# Mutating an antibody Fv against a MoaD/ThiS family protein

The target is a MoaD/ThiS family protein from Candidatus Bathyarchaeota archaeon: MVTVYVEFRGEAKRRLGIDKLTVELPENASFIELLEELERKFGWSFKDEFVDESTGSLNSKVVVLVNKTPLRRDFRLLKLKNGDTVVLFPHTVCGG

The starting binder is an antibody Fv: VH: QVQLVQSGAELKKPGSSVKVSCKASGYTSDDEPMNWVKQAPGQGLEWIGRILPAVGLPHYNQDFKDKATLTVDKSTNTAYMELSSLRSEDTAVYYCARERENALADWGQGTLVTVSS VL: DIQMTQSPSTLSASVGDRVTITCKASENVSYYLSWYQQKPGKAPKLLIYGISSLHTGVPSRFSGSGSGTDFTLTISSLQPDDFATYYCGQTRSRPSTFGQGTKVEVK

Here is the predicted structure of the unmutated complex.
Amino acid sequence: MVTVYVEFRGEAKRRLGIDKLTVELPENASFIELLEELERKFGWSFKDEFVDESTGSLNSKVVVLVNKTPLRRDFRLLKLKNGDTVVLFPHTVCGG
Amino acid sequence: QVQLVQSGAELKKPGSSVKVSCKASGYTSDDEPMNWVKQAPGQGLEWIGRILPAVGLPHYNQDFKDKATLTVDKSTNTAYMELSSLRSEDTAVYYCARERENALADWGQGTLVTVSS
Amino acid sequence: DIQMTQSPSTLSASVGDRVTITCKASENVSYYLSWYQQKPGKAPKLLIYGISSLHTGVPSRFSGSGSGTDFTLTISSLQPDDFATYYCGQTRSRPSTFGQGTKVEVK
């Protein structure tokens, strides 16, 4: 298992009532697996928010930072590592 | 470690209601859902629902949506489950359980609710 | 709803035996599979989460394995403290669901 630190911004922070979360994932977990865990935990449609269903790429209207670096639209090869930080800005053209 | 202490046993008449408490002590976190589980006599475990403590957002098993109401009082670190319109089939031990590691990691001691005429 | 089916329902064993309990899910539960131990009159206790991760304080004679829909709890050398009822549970989909239980009793 690896530990990932998630920060919620904008609508996600408002809806969940929290700004930070520590998440346990399997080794070599993908960004999609992180979103699935968040959906399981909170019930909000994280995949629909962050992934464009028609292309399978990151939604152009959201921002995701992994270790302070913007996640690219072709995120499928990303493997989350122990200690990674992930900042989620839903339906925001640019959060930062 | 987290300790979960539930309210004592209840003997209730059909048609009444009961409110079971679950007080958390020790380390607690707003991102750890409190779950409720039913165990009827001699039976297995049945999930009732859970509540997200930060916003008081409940998620219910459909089978219990008209039976159970889940709330939380953040000032006292206490979760509550109210069972309404009690019937004999509601006789069971009810557990609260704190969710960690995607599992039910910490359990209360259980509260026996007995419904009899 | 995801149905969890355990086998066997009851198992007679002696101290020192290797005990194997299986759990089958009606659909893929990914890594959201846990095992619980319950003794009469007591609350369940978490043994294993994430298919194979031991919960804090659980003896190393307990192990979990499997993937997707088929899971196994193994007790490598049964001890007197291990006579109990065991449940698998999934938390991937709401409602969370449990197997019907496996009672491990003295042979």

The site combines helical residues, including Glu33, Glu36, Glu37, Arg40, Lys41 and Phe42, with strand residues Leu21, Thr22 and Glu24 and loop residues Met1, Ile18 and Pro26. It offers both kinds of charge alongside nonpolar surface.

Binder residues carry H: or L: for the heavy or light chain, and target residues have no prefix. Numbering is sequential along each chain. Every structure and change in binding here is computed rather than measured.

## Round 1: H:Glu101His

The H:Glu101His change is predicted to help. The original glutamate in CDR-H3 sits near the target's Glu24, putting two negative charges together. Histidine instead rests against Glu24 and hydrogen bonds to it, probably turning repulsion into attraction. This variant becomes the current lead.

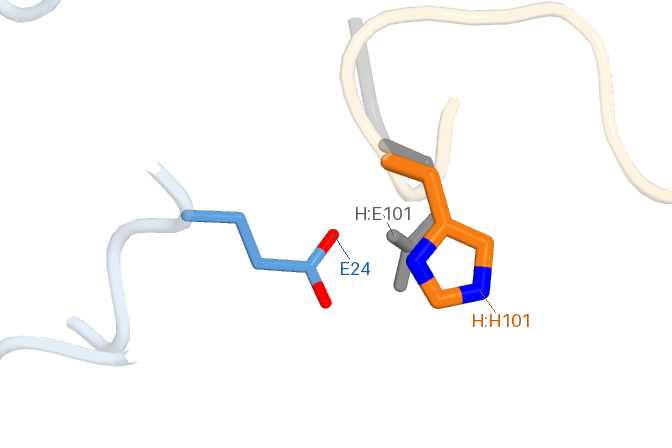
H:Glu101His beside Glu24, with the old side chain in gray, the new one in orange and the target in blue. Dashes in these pictures mark polar contacts in a single prediction; the text follows the consensus of the predictions, so the two can differ.

## Round 2: H:Ala54Trp + L:Tyr32Leu

This pair yields a far looser predicted binder and is dropped. In the lead, H:Ala54 in CDR-H2 grazes Leu16 and Ile18, while L:Tyr32 in CDR-L1 hydrogen bonds to Glu37 and lies against it and Arg40. The variant cannot be placed reliably on the target. Leucine lacks the tyrosine's hydroxyl and tryptophan may be too bulky, so either could be responsible.

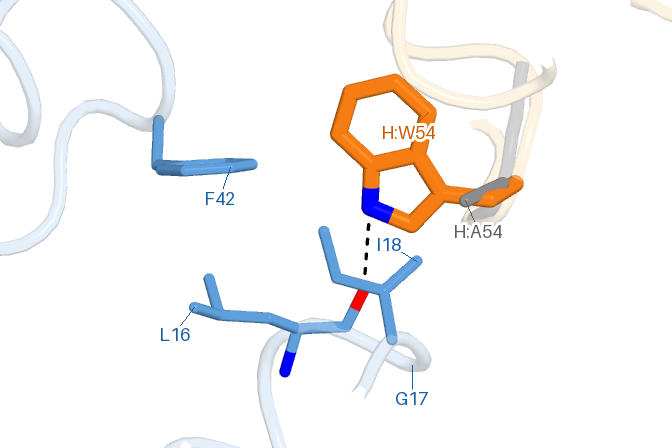
H:Ala54Trp with the target's Leu16, Gly17, Ile18 and Phe42.

## Round 3: H:Asn102Arg

The H:Asn102Arg variant is expected to bind far less strongly than the current lead. The CDR-H3 asparagine hydrogen bonds to Arg40, and with arginine no dependable binding arrangement emerges. A long, positive side chain plausibly fits poorly beside the target's own arginine.

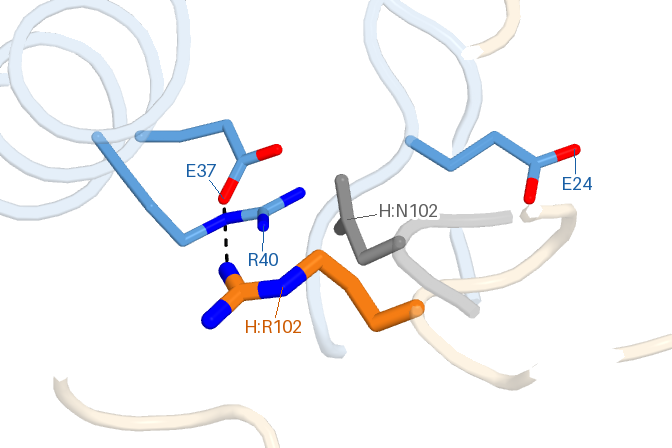
H:Asn102Arg among the target's Glu24, Glu37 and Arg40.

## Round 4: H:Glu99Ile

With H:Glu99Ile, the modelled interaction loses much of its strength. This CDR-H3 glutamate forms a salt bridge with Arg40, which isoleucine cannot do. The new complex is too uncertain to inspect, but the result suggests that Arg40 needs its acidic partner.

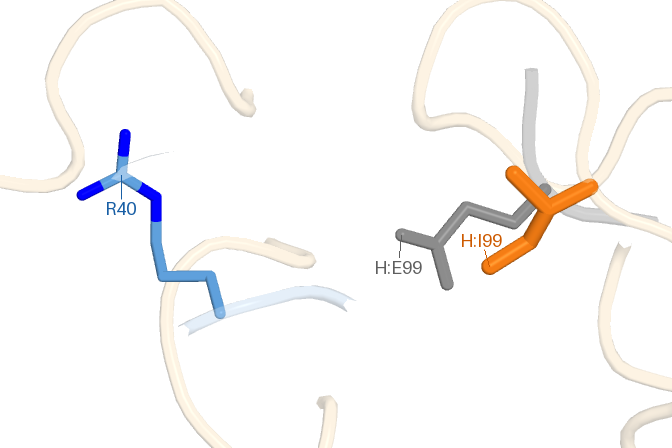
H:Glu99Ile next to the target's Arg40.

## Round 5: L:Tyr49Met + L:Thr91Ser

L:Tyr49Met + L:Thr91Ser: a far worse binder, by prediction. The framework residue L:Tyr49 only brushes Glu24, and L:Thr91 in CDR-L3 hydrogen bonds to Arg40 through its own backbone. Serine could in principle keep that bond, and the variant has no trustworthy structure, so the contacts leave the loss unexplained.

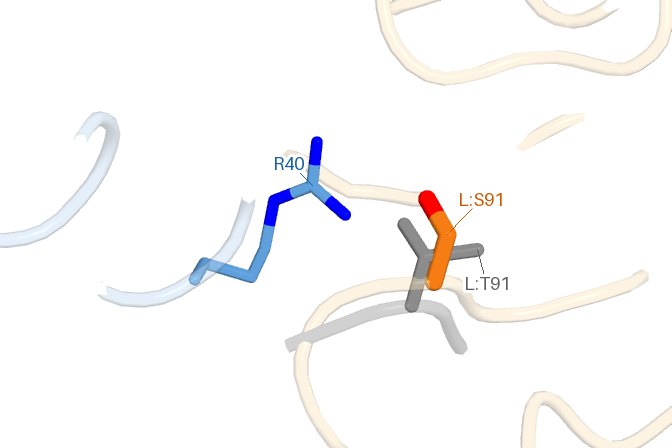
L:Thr91Ser next to the target's Arg40.

## Round 6: H:His59Trp

The H:His59Trp change is predicted to hurt. The histidine in CDR-H2 makes glancing contact with Lys41 and Phe42, whereas tryptophan finds no lasting partner. The larger ring may not fit this spot, and a new contact between H:Asp31 and Ile18 does not make up the difference.

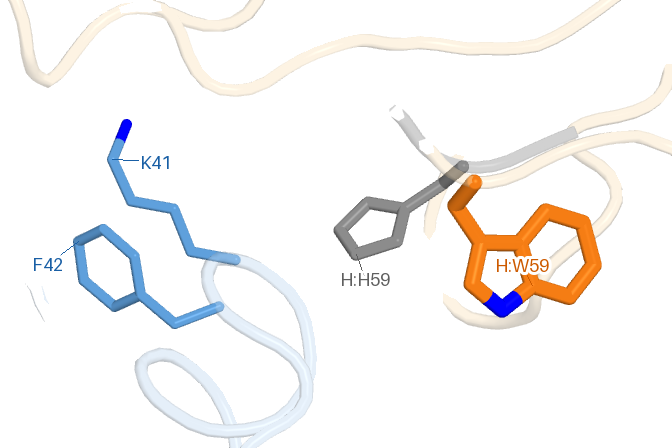
H:His59Trp with the target's Lys41 and Phe42.

## Round 7: H:His101Ser + H:Asn102His

Together these mutations yield a binder computed to match the current lead, which stays in place. H:Ser101 still touches Glu24 but loses the hydrogen bond. H:His102 bonds to the backbone of Glu24 instead of to Arg40, and L:Tyr49 also gains a hydrogen bond to Glu24. The gains and losses may simply cancel.

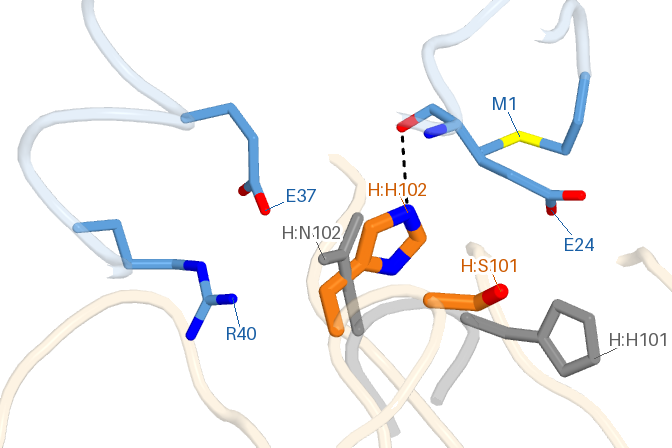
H:His101Ser + H:Asn102His with the target's Met1, Glu24, Glu37 and Arg40.

## Round 8: H:Asp31Ser

The H:Asp31Ser variant is expected to bind about as strongly as the current lead and is not kept. This CDR-H1 position loses contact with Leu21 but retains the hydrogen bond from its backbone to Lys41. That bond needs no particular side chain, which may explain the tolerance.

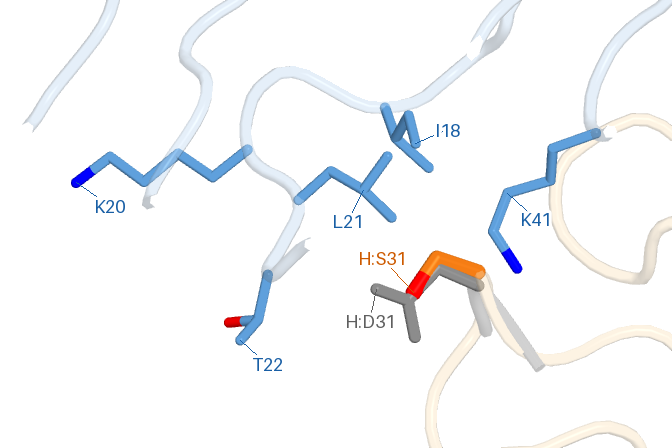
H:Asp31Ser with the target's Ile18, Lys20, Leu21, Thr22 and Lys41.

## Round 9: H:Pro33Asp + L:Ser30Lys

With this pair, the modelled interaction gains strength over the current lead. H:Pro33 in CDR-H1 hardly reaches Lys41, but aspartate forms a salt bridge with it. L:Ser30 in CDR-L1 has no stable contact, but lysine bridges to Glu36.

Elsewhere, H:Asp31 gains a hydrogen bond to the Thr22 backbone, H:Leu52 replaces H:Arg50 in resting against Lys41, and H:Val55 leaves Leu16. Matching the target's charges probably drives the gain, though neither mutation is tested alone. Both carry forward.

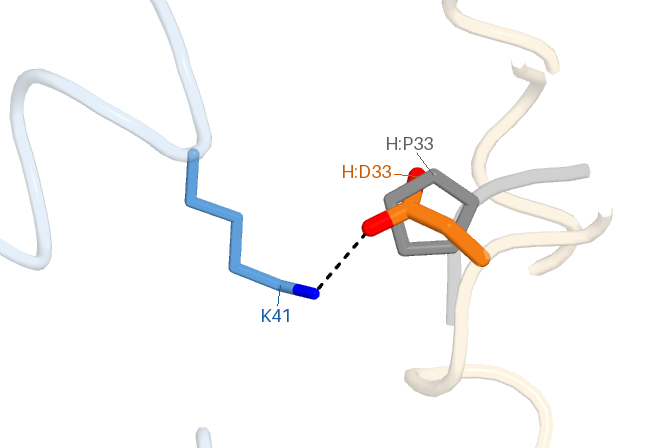
H:Pro33Asp next to the target's Lys41.

## Round 10: L:Arg92His

L:Arg92His: a worse predicted binder. Arginine and histidine both just skim Arg40 from this CDR-L3 position, so the contacts do not explain the drop.

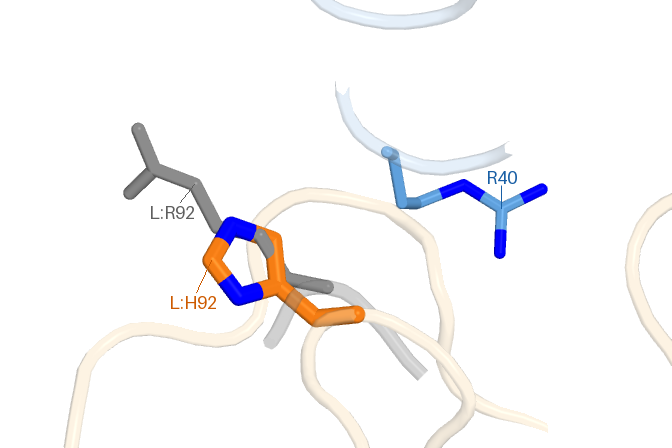
L:Arg92His next to the target's Arg40.

## Round 11: H:Leu52Trp + H:Leu57Phe

This double change in CDR-H2 is predicted to hurt badly. H:Leu52 nestles against Lys41 and Phe42, while tryptophan keeps Phe42 and trades Lys41 for Ile18. H:Phe57 loses the faint contact that leucine has with Phe42. Meanwhile H:Asn102, which hydrogen bonds to Glu37 in the current lead, switches back to Arg40. Two larger rings may shift how the antibody sits, but their effects cannot be separated.

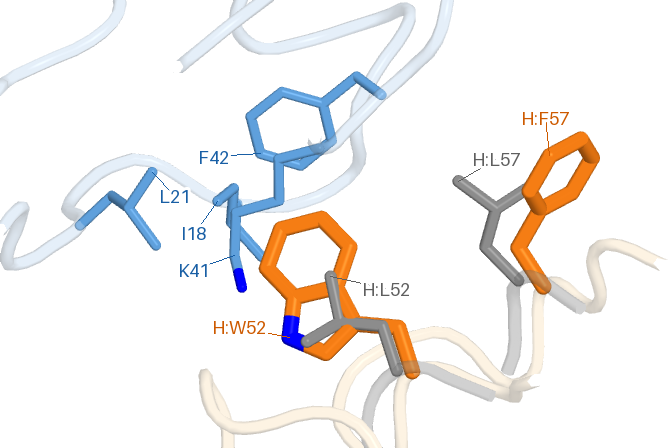
H:Leu52Trp + H:Leu57Phe with the target's Ile18, Leu21, Lys41 and Phe42.

## Round 12: H:Asn102Leu

H:Asn102Leu yields a far tighter predicted binder and becomes the current lead. The position gives up its hydrogen bond to Glu37 and settles against Met1. H:Asp31 adds contact and a hydrogen bond with Thr22, and H:Val55 meets Ile18. Some close packing is lost: H:Leu52 with Lys41, H:His101 with Glu24, and L:Tyr31 with Met1.

A nonpolar side chain of moderate size seems to suit the neighbouring methionine. That reading fits the earlier rounds, where arginine fares badly and histidine, as part of a pair, brings no net gain.

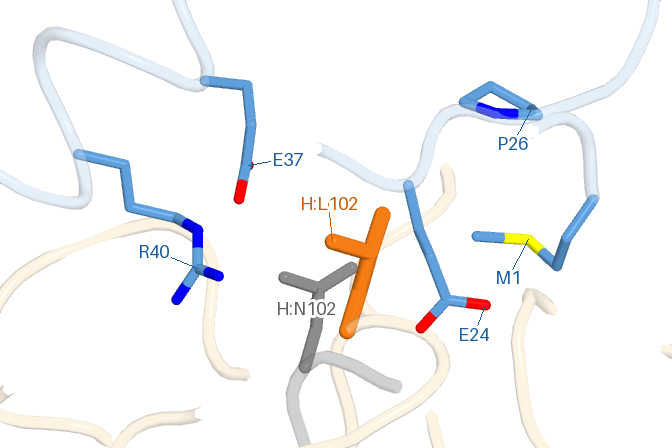
H:Asn102Leu with the target's Met1, Glu24, Pro26, Glu37 and Arg40.

## Round 13: L:Arg92Gln

The L:Arg92Gln variant is expected to bind far less strongly than the current lead. Contact with Arg40 stays marginal, but L:Lys30 loses a salt bridge to Glu33 and H:His59 loses a hydrogen bond to the Lys41 backbone. A close approach of like charges between H:Glu99 and Glu37 also disappears. Since histidine hurts too, the arginine may act indirectly, through loop shape or its charge.

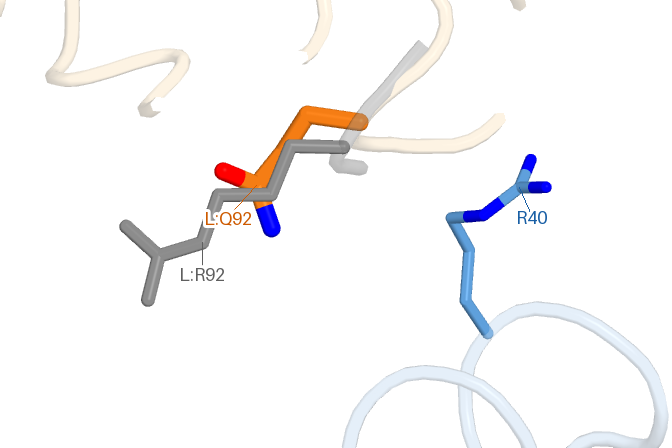
L:Arg92Gln next to the target's Arg40.

## Round 14: H:Glu32His

With H:Glu32His, the modelled interaction keeps the strength of the current lead. The CDR-H1 glutamate has no consistent partner, and histidine only grazes Glu24, apparently too lightly to matter. The glutamate stays.

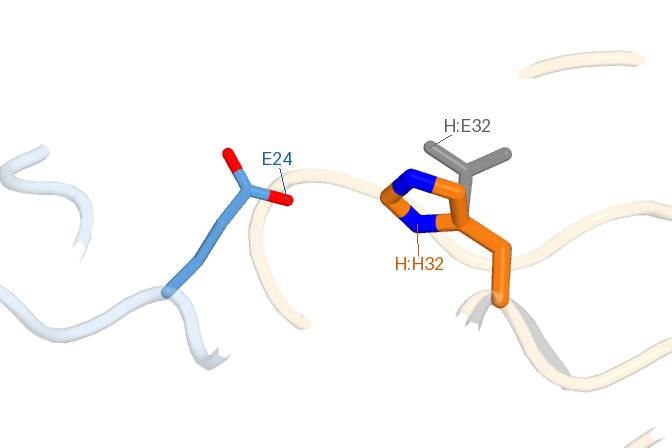
H:Glu32His near the target's Glu24.

## Round 15: H:Asp30Thr

H:Asp30Thr: no change in predicted binding, and none to the lead. Neither side chain engages the target steadily from this part of CDR-H1.

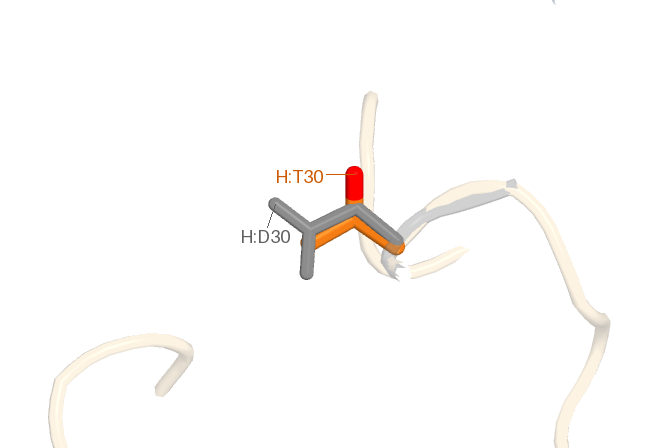
H:Asp30Thr, with no target residue close enough to draw.

## Round 16: L:Tyr49Phe

The L:Tyr49Phe change is predicted to make little difference and is not adopted. In the current lead this framework tyrosine leans on Met1, and phenylalanine does the same. The ring appears sufficient without its hydroxyl.

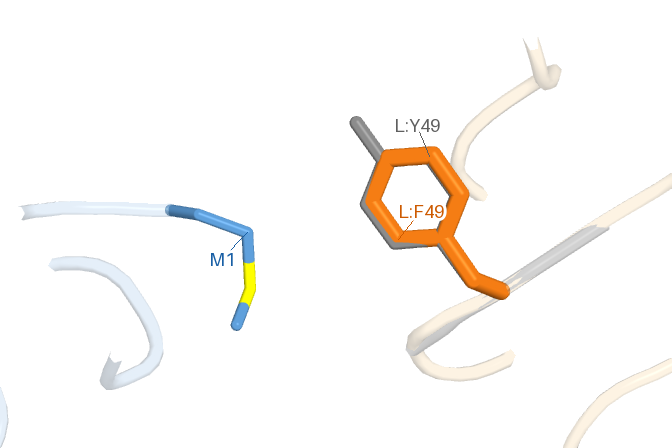
L:Tyr49Phe next to the target's Met1.

## Round 17: H:Glu32His + L:Pro95Thr

This pair yields a binder computed to be equivalent to the current lead, so neither mutation is kept. H:His32 again brushes Glu24, and neither L:Pro95 nor its replacement in CDR-L3 holds a target contact. H:Arg100 gains a salt bridge with Glu24 and L:Arg94 meets Arg40 and Gly43, but H:His59 lets go of Lys41 and Phe42, perhaps an even trade.

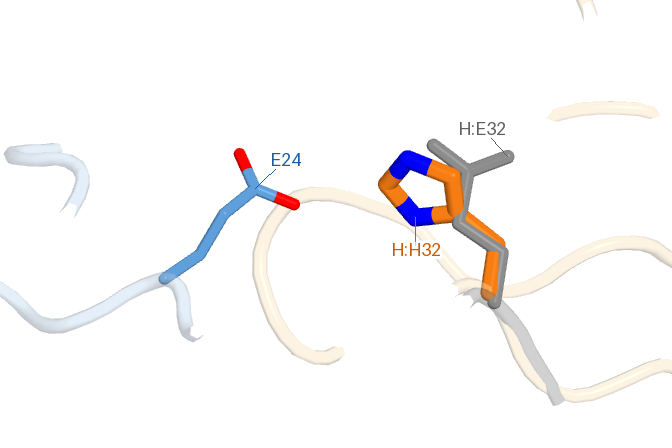
H:Glu32His near the target's Glu24.

## Round 18: H:Leu52Ile + L:Tyr31Glu

This variant is expected to bind far less strongly than the current lead. H:Ile52 keeps the contact with Phe42 and adds Lys41, while H:Leu102 picks up Pro26. In CDR-L1, L:Tyr31 lies across Pro26 and Glu33, but glutamate retains only Pro26. Swapping a ring for a negative charge near Glu33 is a plausible cost, although isoleucine's different branching could also matter.

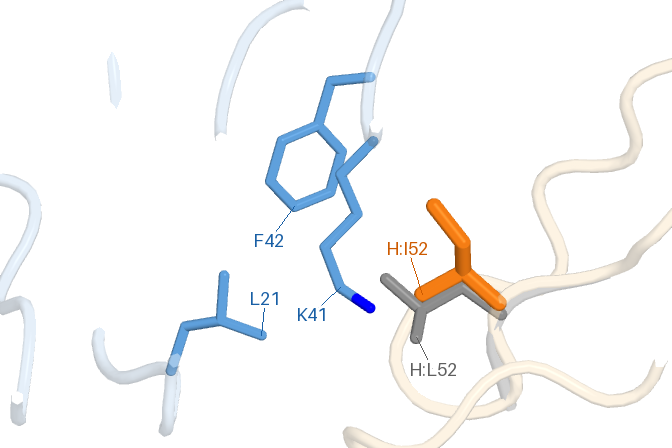
H:Leu52Ile with the target's Leu21, Lys41 and Phe42.

## The final design: H:Pro33Asp + H:Glu101His + H:Asn102Leu + L:Ser30Lys

The best design is the lead from round 12. It is predicted to bind far better than the starting antibody, with a confidently modelled interface.

Its sequence is: VH: QVQLVQSGAELKKPGSSVKVSCKASGYTSDDEDMNWVKQAPGQGLEWIGRILPAVGLPHYNQDFKDKATLTVDKSTNTAYMELSSLRSEDTAVYYCARERHLALADWGQGTLVTVSS VL: DIQMTQSPSTLSASVGDRVTITCKASENVKYYLSWYQQKPGKAPKLLIYGISSLHTGVPSRFSGSGSGTDFTLTISSLQPDDFATYYCGQTRSRPSTFGQGTKVEVK

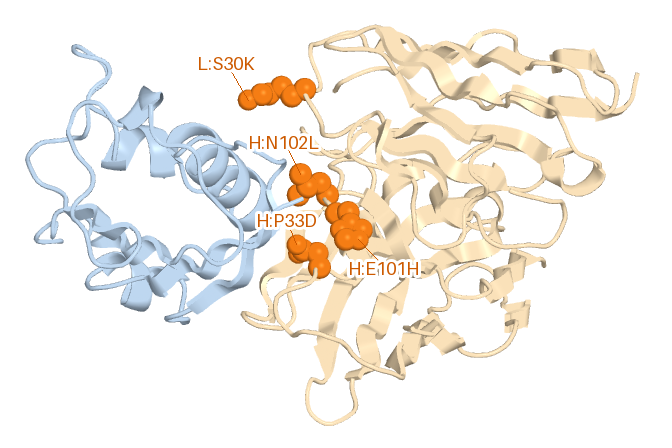
The whole final complex, with the target in pale blue, the binder in pale orange and the side chains that differ from the start as orange spheres.

## What this target wants from a binder

The predictions favor a binder that surrounds Arg40 and matches the charges nearby. H:Glu99 supplies the salt bridge to Arg40, L:Thr91 adds a backbone hydrogen bond, and L:Tyr32 lies against it while bonding to Glu37. An acid at H:33 for Lys41 and a base at L:30 for Glu33 and Glu36 are favored as a pair. Facing Glu24, H:101 does better with a hydrogen-bonding histidine than with an acid.

For the nonpolar surface, the predictions favor leucine at H:102 against Met1, with either tyrosine or phenylalanine at L:49. H:Leu52 and H:His59 cover Phe42, and L:Tyr31 covers Pro26. H:30, H:31 and H:32 tolerate the substitutions tried.

The predictions argue against removing the acid at H:99, putting arginine at H:102, or replacing L:Arg92, however slight its contact looks. Every variant with a larger aromatic side chain in CDR-H2 also fares worse, though only H:His59Trp is tested alone. Replacing either CDR-L1 tyrosine looks risky too, with the caveat that both results come from paired mutations.